Client: The target is a DUF4258 domain-containing protein from the DPANN group.

Target sequence: MKIRRIIIEELAQEKILGHGLEIVEVENGMLFGNPKFLNDRYGRYLAITHHNRYITVVFEYINLDAHVITAYKSSDWQIILYKRK

Starting nanobody, numbered sequentially: EVQLVESGGGLVRAGGSLRLSCAASLRYRLGGAYVTGWFRQDPGKEREFVAAIYNGTDETSYPDSVKGRFTISKDNARNAVYLQMNNLKPEDTAVYYCAVDELDADYSGEFDYWGQGTQVTVSS

Modelled complex:
């Protein structure tokens, strides 16, 4: 999946910060963390990635742009799935 | 309202096998959940991840402590998820929980629904 740019609007920023993450780690993880992508059942995507720690980013993929919904510290199953491939 | 119920726990000798089952309330389809997982916990310890299945691709995940011995599987026709536990060791003694994550719009990074647990005891 090619991502042209990461769009994080105010509501998503509030959710990310509320989970104890930094906006820059989400941006860097998406662009430079070699993310593993999964589909969710609501037509959104998950990116399991890392920037200093493993994080999972929930986003909508529209015209090569990732519109971030939220992000959180990855759960153990996500980290293990990432490390497999 | 989602309710999960584990069954199949019990007492078994080291080297033995058990199969745990996770059933959901009649209106809830486990095969429709984003991910179903198994966790375990001893009293006084943190809950430990044991197995998960991602329903999008049926990919599975296991920590090294159980890899090769435990297998998560699903049966959509029976609306059930299983944990096959082989070559059991005393260290596997714990309460085992089935859990589901729906990844709703207010994602928290935690699983959304949990069962009450089933005891597994492995004797030497």
């Amino acid at each position: 999946m090619k991502i042209r740019r990461i769009i994080i609007e105010e509501l998503a920023q509030e959710k990310i910060l509320g989970h104890g993450l930094e906006i820059v780690e989400v941006e860097n993880g998406m662009l430079f963390g070699n993310p593993k992508f999964l589909n969710d059942r609501y037509g959104r995507y998950l990116a399991i990635t890392h920037h200093n720690r493993y994080i999972t980013v929930v986003f909508e993929y529209i015209n090569l742009d990732a519109h971030v919904i939220t992000a959180y510290k990855s759960s153990d199953w996500q980290i293990i799935l990432y490390k497999r491939k | 309202e989602v309710q999960l119920v584990e069954s199949g726990g019990g007492l078994v000798r080291a080297g033995g096998s058990l199969r745990l089952s996770c059933a959901a309330s009649l209106r809830y389809r486990l095969g429709g959940a984003y991910v179903t997982g198994w966790f375990r916990q001893d009293p006084g310890k943190e809950r430990e991840f044991v197995a998960a299945i991602y329903n999008g691709t049926d990919e599975t995940s296991y920590p090294d402590s159980v890899k090769g011995r435990f297998t998560i599987s699903k049966d959509n026709a029976r609306n059930a998820v299983y944990l096959q536990m082989n070559n059991l060791k005393p260290e596997d003694t714990a309460v085992y929980y089935c859990a589901v994550d729906e990844l709703d719009a207010d994602y928290s990074g935690e699983f959304d629904y949990w069962g009450q647990g089933t005891q597994v005891t492995v004797s030497s």

Consultant: All structures and binding effects here are computed, and none is measured experimentally.

Client: What does Gly109→Val do in the binder's CDR3?

Consultant: The starting design has no reliable placement on the target, so Gly109 has no assignable partner. The swap is predicted to weaken binding. The variant's placement is also uncertain, which leaves the cause open.

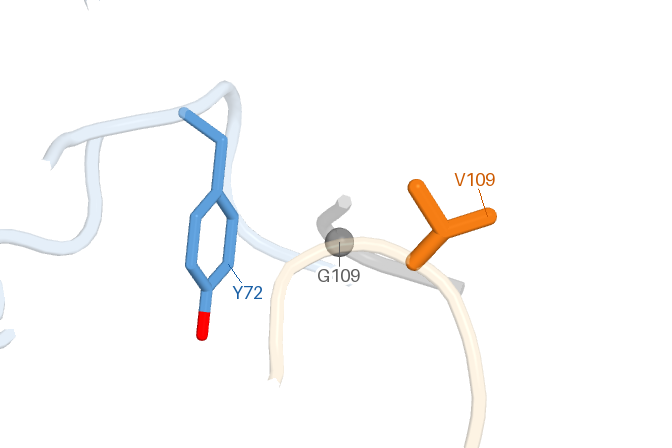
Gly109→Val is shown with target Tyr72, with the old residue gray, the new one orange and target residues blue. Throughout, dashed lines are the polar contacts of just the one model drawn; the description keeps to bonds found in a majority of the models.

Client: And Tyr34→Phe + Asp106→Trp + Gly109→Phe?

Consultant: These put aromatics at one CDR1 and two CDR3 positions whose contacts are unknown. They are expected to reduce affinity relative to the start, and no trustworthy pose emerges to show why.

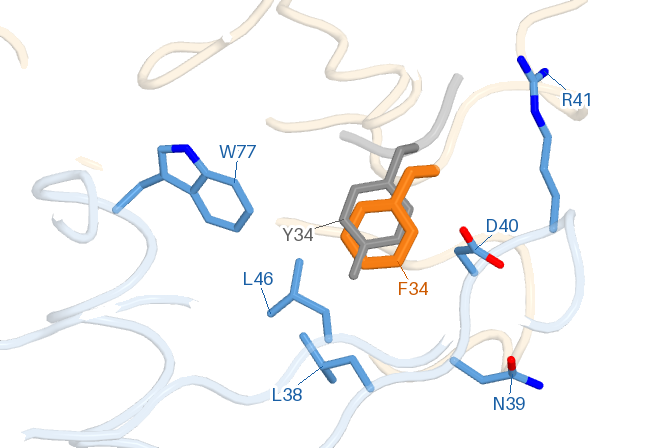
Tyr34→Phe is shown with target residues including Asp40, Leu46 and Trp77.

Client: What about Gly32→Pro + Ala52→Pro + Tyr107→Phe?

Consultant: This round alters all three CDRs, again without known partners, and is predicted to weaken binding. Proline restricts the backbone, but with the pose unresolved I cannot single it out.

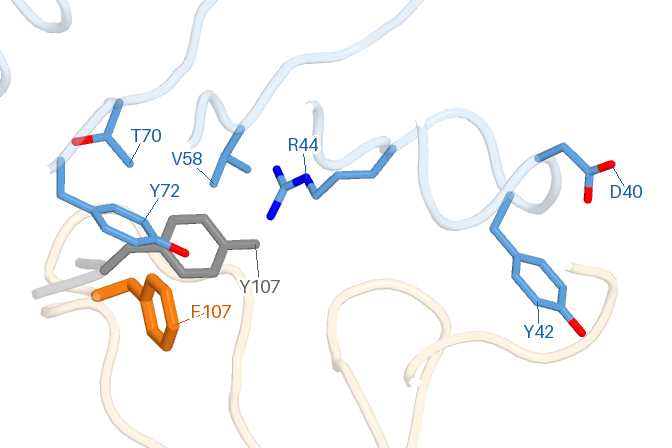
Tyr107→Phe appears with target residues including Asp40, Arg44 and Val58.

Client: How does Ser61→Arg + Gly109→Asn fare?

Consultant: Two small residues, in CDR2 and CDR3, become larger polar ones. The pair is expected to reduce affinity, with no dependable contacts before or after.

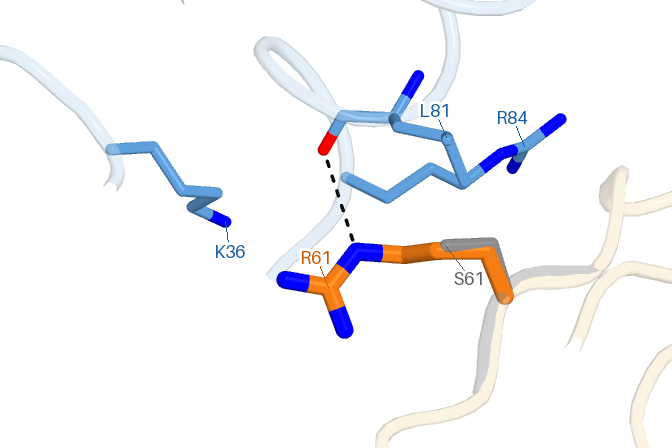
Ser61→Arg is shown with target Lys36, Leu81 and Arg84, the old binder overlaid on the new pose.

Client: And Tyr54→Gly + Glu59→Ser + Ser108→Thr?

Consultant: CDR2 gives up a ring and a charge, while CDR3 gains a methyl group. Together they are predicted to weaken binding. The docking remains too uncertain to interpret.

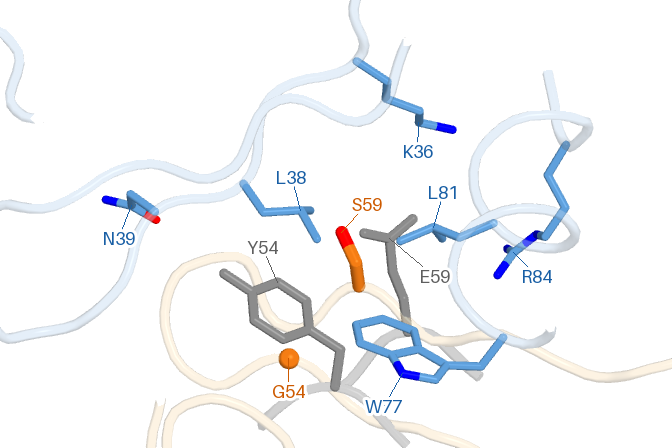
Tyr54→Gly + Glu59→Ser appears with target residues including Leu38, Trp77 and Arg84.

Client: What happens with Tyr34→Trp + Leu103→Ser?

Consultant: The CDR1 ring grows, and a hydrophobic CDR3 residue becomes small and polar. Predicted affinity is about unchanged. The binder still has no clear placement, and the start remains the running best.

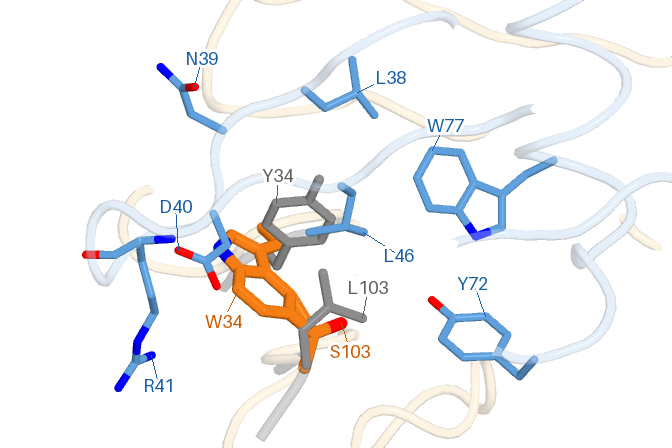
Tyr34→Trp + Leu103→Ser is shown with target residues including Leu46, Tyr72 and Trp77.

Client: What about Leu103→Phe + Asp106→Pro?

Consultant: CDR3 gains an aromatic ring and trades a charge for a backbone constraint. This is expected to reduce affinity, though neither design offers firm contacts to explain it.

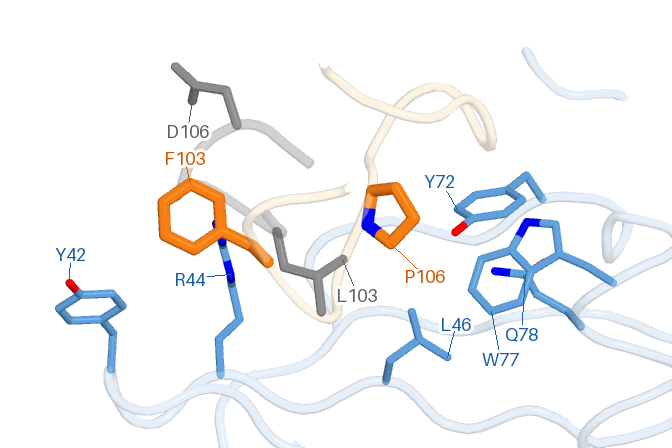
Leu103→Phe + Asp106→Pro appears with target residues including Arg44 and Trp77, the old binder overlaid on the new pose.

Client: And Tyr54→Gly + Asp104→Asn + Ala105→Pro?

Consultant: These remove a CDR2 ring, neutralize a CDR3 acid and stiffen its neighbor. The combination is predicted to weaken binding, again without an interpretable pose.

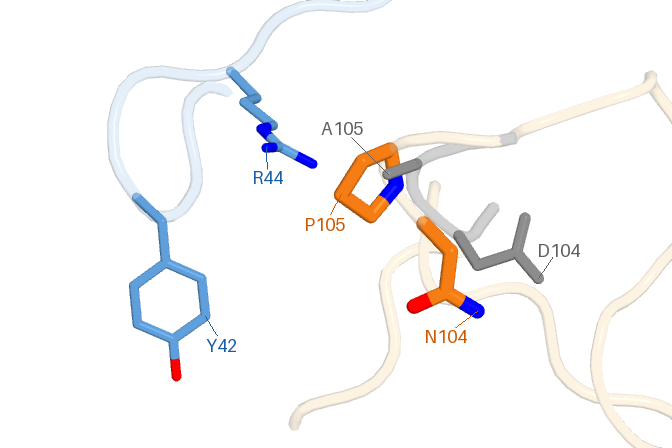
Asp104→Asn + Ala105→Pro is shown with target Tyr42 and Arg44.

Client: How about Ala33→Glu + Glu59→Gln?

Consultant: In effect, a negative charge moves from CDR2 to CDR1. That is expected to reduce affinity. The contacts stay unresolved, and no swap so far is carried forward.

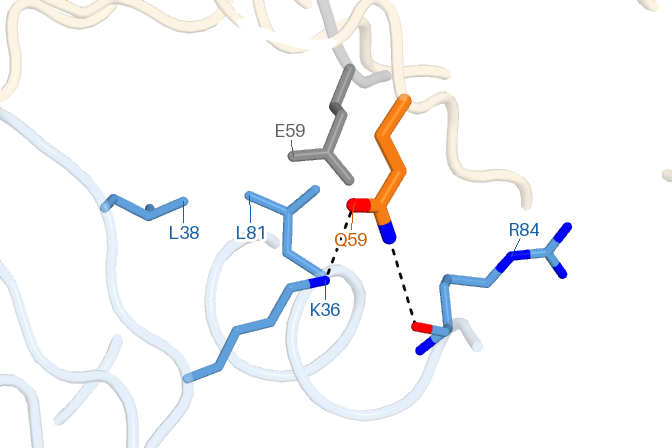
Glu59→Gln appears with target Lys36, Leu38, Leu81 and Arg84.

Client: What does Tyr34→Leu + Asp101→Gln do?

Consultant: Neither Tyr34 in CDR1 nor Asp101 in CDR3 has an established partner. The pair is predicted to strengthen binding and becomes the running best. A credible pose now appears, with Leu34 against target Leu46 and Gln101 grazing target Tyr72 and Trp77. Leucine may fit better, or losing a charge may ease the approach to those rings, but this round cannot separate the two.

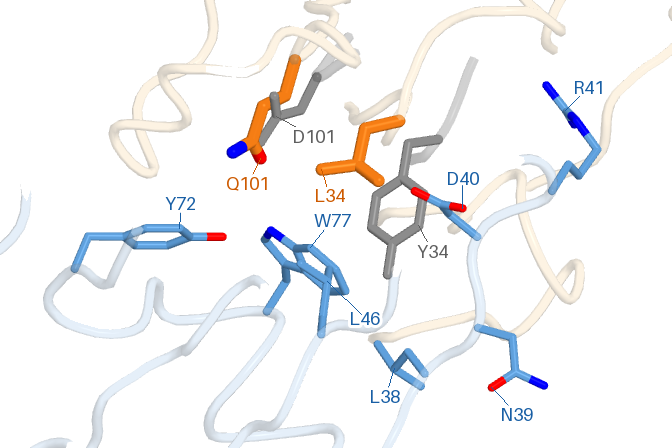
Tyr34→Leu + Asp101→Gln is shown with target residues including Leu46, Tyr72 and Trp77.

Client: From there, what about Ala33→Ser + Leu34→Tyr + Phe111→Tyr?

Consultant: In CDR1, Ala33 has no persistent contact and Leu34 rests on target Leu46. Phe111 in CDR3 lies against target Trp77. The set is expected to enhance affinity, so all three are kept, restoring the original Tyr34.

Ser33 now hydrogen-bonds to target Asp40, and binder Gln101 to target Trp77. Tyr34 has no lasting partner, and Tyr111 only brushes Trp77. The binder also loses the Gly31 backbone bond to target Arg41 and the Glu59 salt bridge to target Lys36. The new hydrogen bonds plausibly outweigh these losses, though no one swap can take the credit.

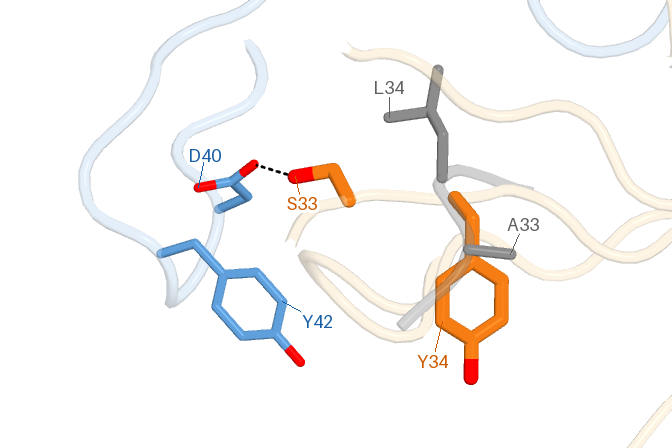
Ala33→Ser + Leu34→Tyr appears with target Asp40 and Tyr42, the old binder overlaid on the new pose.

Client: What does Gly56→Ser do?

Consultant: Gly56 in CDR2 shares a backbone-to-backbone hydrogen bond with target Arg41. Predicted binding stays roughly level, so glycine remains. Serine instead rests on target Asp40 and bonds to its backbone, while the binder's Gly109 backbone gains a bond to target Ser75. It looks like an even trade.

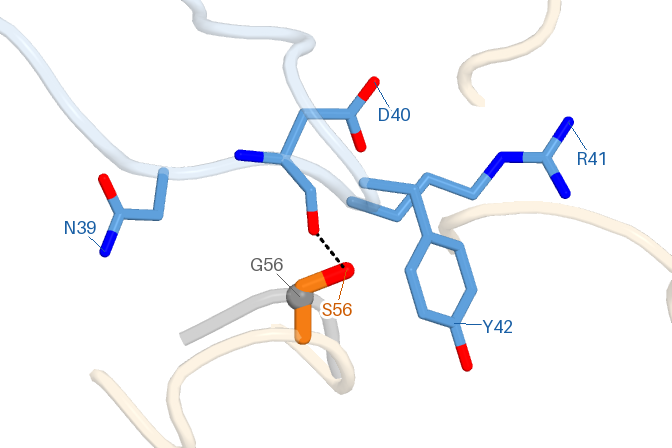
Gly56→Ser is shown with target Asn39, Asp40, Arg41 and Tyr42.

Client: And Tyr54→Asn + Ser108→Tyr?

Consultant: Tyr54 in CDR2 nestles against target Leu38, Asp40, Leu46 and Trp77 and hydrogen-bonds to Asp40. Ser108 in CDR3 only skims target His19 and Tyr72. The pair is predicted to weaken binding greatly and is dropped. No reliable pose survives. Asparagine probably cannot cover the hydrophobic surface that the ring spans, although added bulk at 108 could also contribute.

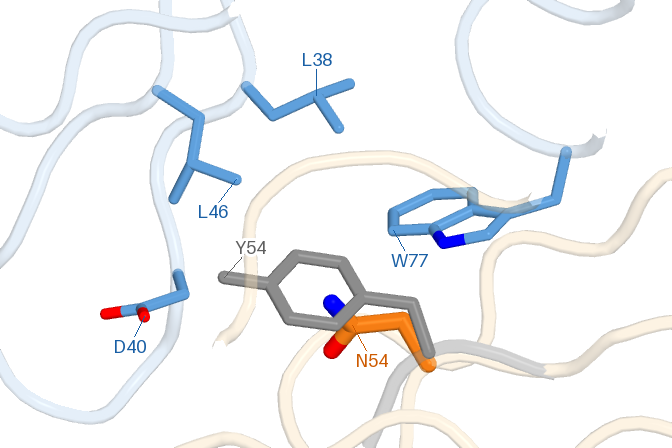
Tyr54→Asn appears with target Leu38, Asp40, Leu46 and Trp77, the variant overlaid on the earlier pose.

Client: What about Gly56→Ile?

Consultant: This again replaces the glycine whose backbone bonds to target Arg41. It is expected to enhance affinity and joins the running best. Ile56 presses against target Asp40 and Arg41, binder Thr57 meets target Asn39, and binder Gly31 regains its backbone bond to Arg41. Since serine makes little difference, the larger nonpolar side chain may help by covering more of this target strand.

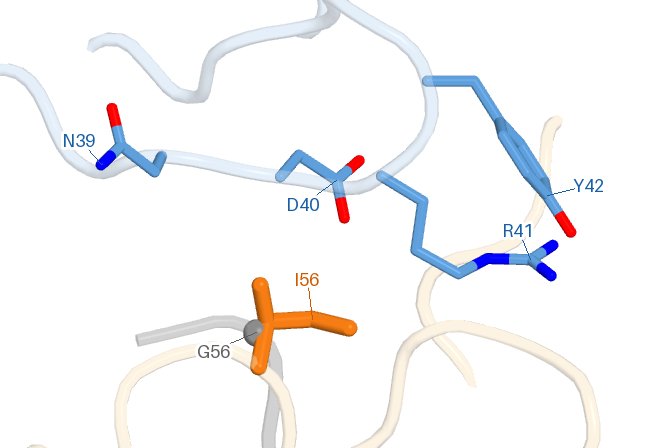
Gly56→Ile is shown with target Asn39, Asp40, Arg41 and Tyr42.

Client: How does Gly31→Tyr + Ser33→His + Val35→Met fare?

Consultant: All lie in CDR1, where Gly31 bonds to target Arg41, Ser33 bonds to target Asp40, and Val35 sits against target Trp77. A large reduction in affinity is expected, and the running best stands. The variant has no dependable placement. Three larger side chains may crowd a close-fitting loop, but any of them could be responsible.

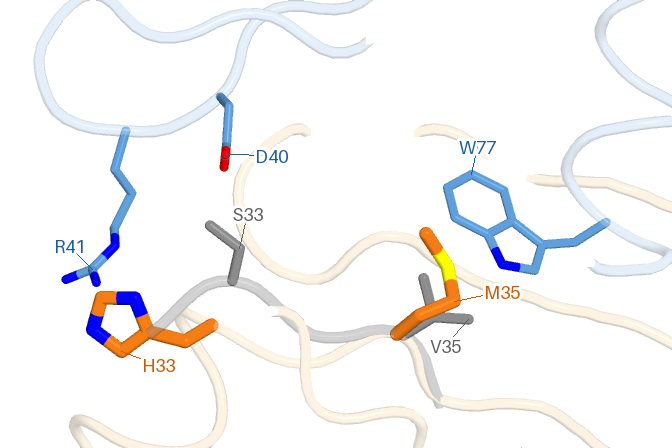
Ser33→His + Val35→Met appears with target Asp40, Arg41 and Trp77, the variant overlaid on the earlier pose.

Client: And Leu103→Phe + Ala105→Asp?

Consultant: Both CDR3 residues make only glancing contacts, Leu103 with target Leu46, Tyr72 and Trp77, and Ala105 with target Lys15, Ile69 and Thr70. This round is predicted to strengthen binding greatly, and both swaps are kept.

Phe103 settles against target Trp77, while Asp105 has no stable partner. Binder Tyr107 gains hydrogen bonds to target Asp40 and Arg44 and contact with Val58, suggesting that the loop seats differently. Phe103 also appears in the earlier unfavorable pairing with Pro106, so its surroundings probably matter, and the credit here belongs to the pair.

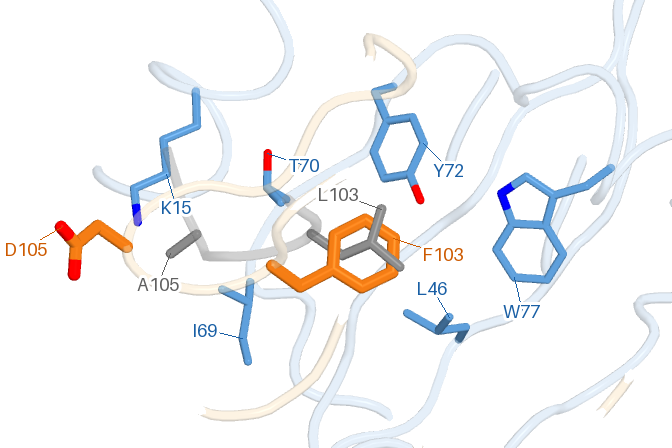
Leu103→Phe + Ala105→Asp is shown with target residues including Lys15, Tyr72 and Trp77.

Client: What does Phe103→Ile do?

Consultant: It replaces the ring lying against target Trp77 with a branched aliphatic group. The swap is expected to reduce affinity, so phenylalanine stays.

Ile103 contacts target Leu46 and bonds through its backbone to target Arg41. Binder Asp105 gains a backbone bond to target Lys15 and a salt bridge with target Arg44. However, binder Tyr107 loses its bonds to target Asp40 and Arg44, and binder Pro63 leaves target Ile80. The ring may hold CDR3 in an arrangement worth more than the replacement contacts.

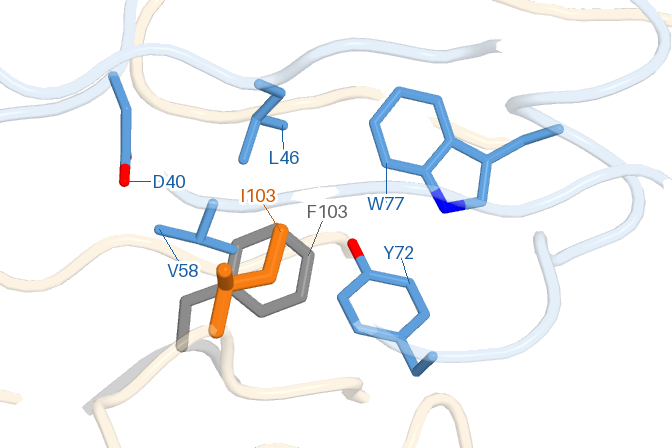
Phe103→Ile appears with target residues including Asp40, Leu46 and Trp77.

Client: Which design is best overall?

Consultant: It carries Ala33→Ser + Gly56→Ile + Asp101→Gln + Leu103→Phe + Ala105→Asp + Phe111→Tyr. Together these are predicted to strengthen binding greatly over the start, with a confidently modelled interface.

Final sequence: EVQLVESGGGLVRAGGSLRLSCAASLRYRLGGSYVTGWFRQDPGKEREFVAAIYNITDETSYPDSVKGRFTISKDNARNAVYLQMNNLKPEDTAVYYCAVQEFDDDYSGEYDYWGQGTQVTVSS

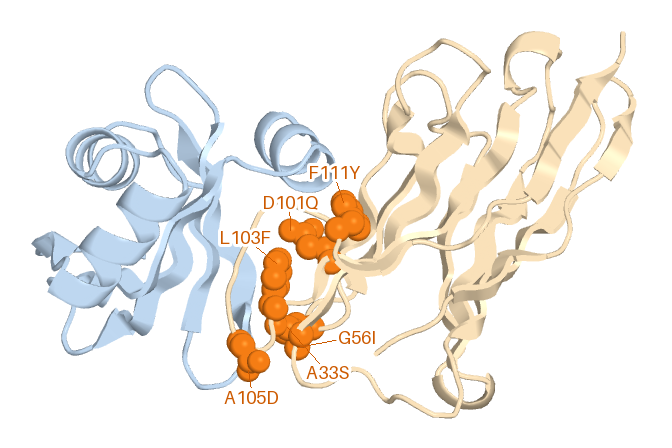
The whole final complex shows the target in pale blue and the binder in pale orange, with side chains that differ from the start as orange spheres.

Client: So what does this target want from a binder?

Consultant: The predictions favor hydrophobic and aromatic packing around target Trp77, supplied by binder Val35, Phe49, Ala52, Tyr54 and Phe103. They also favor hydroxyl groups around target Asp40, from binder Ser33, Tyr54 and Tyr107. Both tyrosines seem to do double duty, since their rings also cover target Leu46.

The binder's neutral Gln101 hydrogen-bonds to target Ser75 and Trp77. Binder Glu59 pairs with target Arg84, Ser61 meets target Trp77 and Leu81, and Pro63 rests on target Ile80, though their separate contributions are untested. The clearest single-swap preferences are isoleucine over glycine or serine at 56, and phenylalanine over isoleucine at 103.

The predictions disfavor enlarging binder positions 31, 33 and 35 together, and every combination that removes the Tyr54 ring. They also caution against gaining a salt bridge at the cost of the Trp77 packing and the hydrogen bonds of binder Tyr107.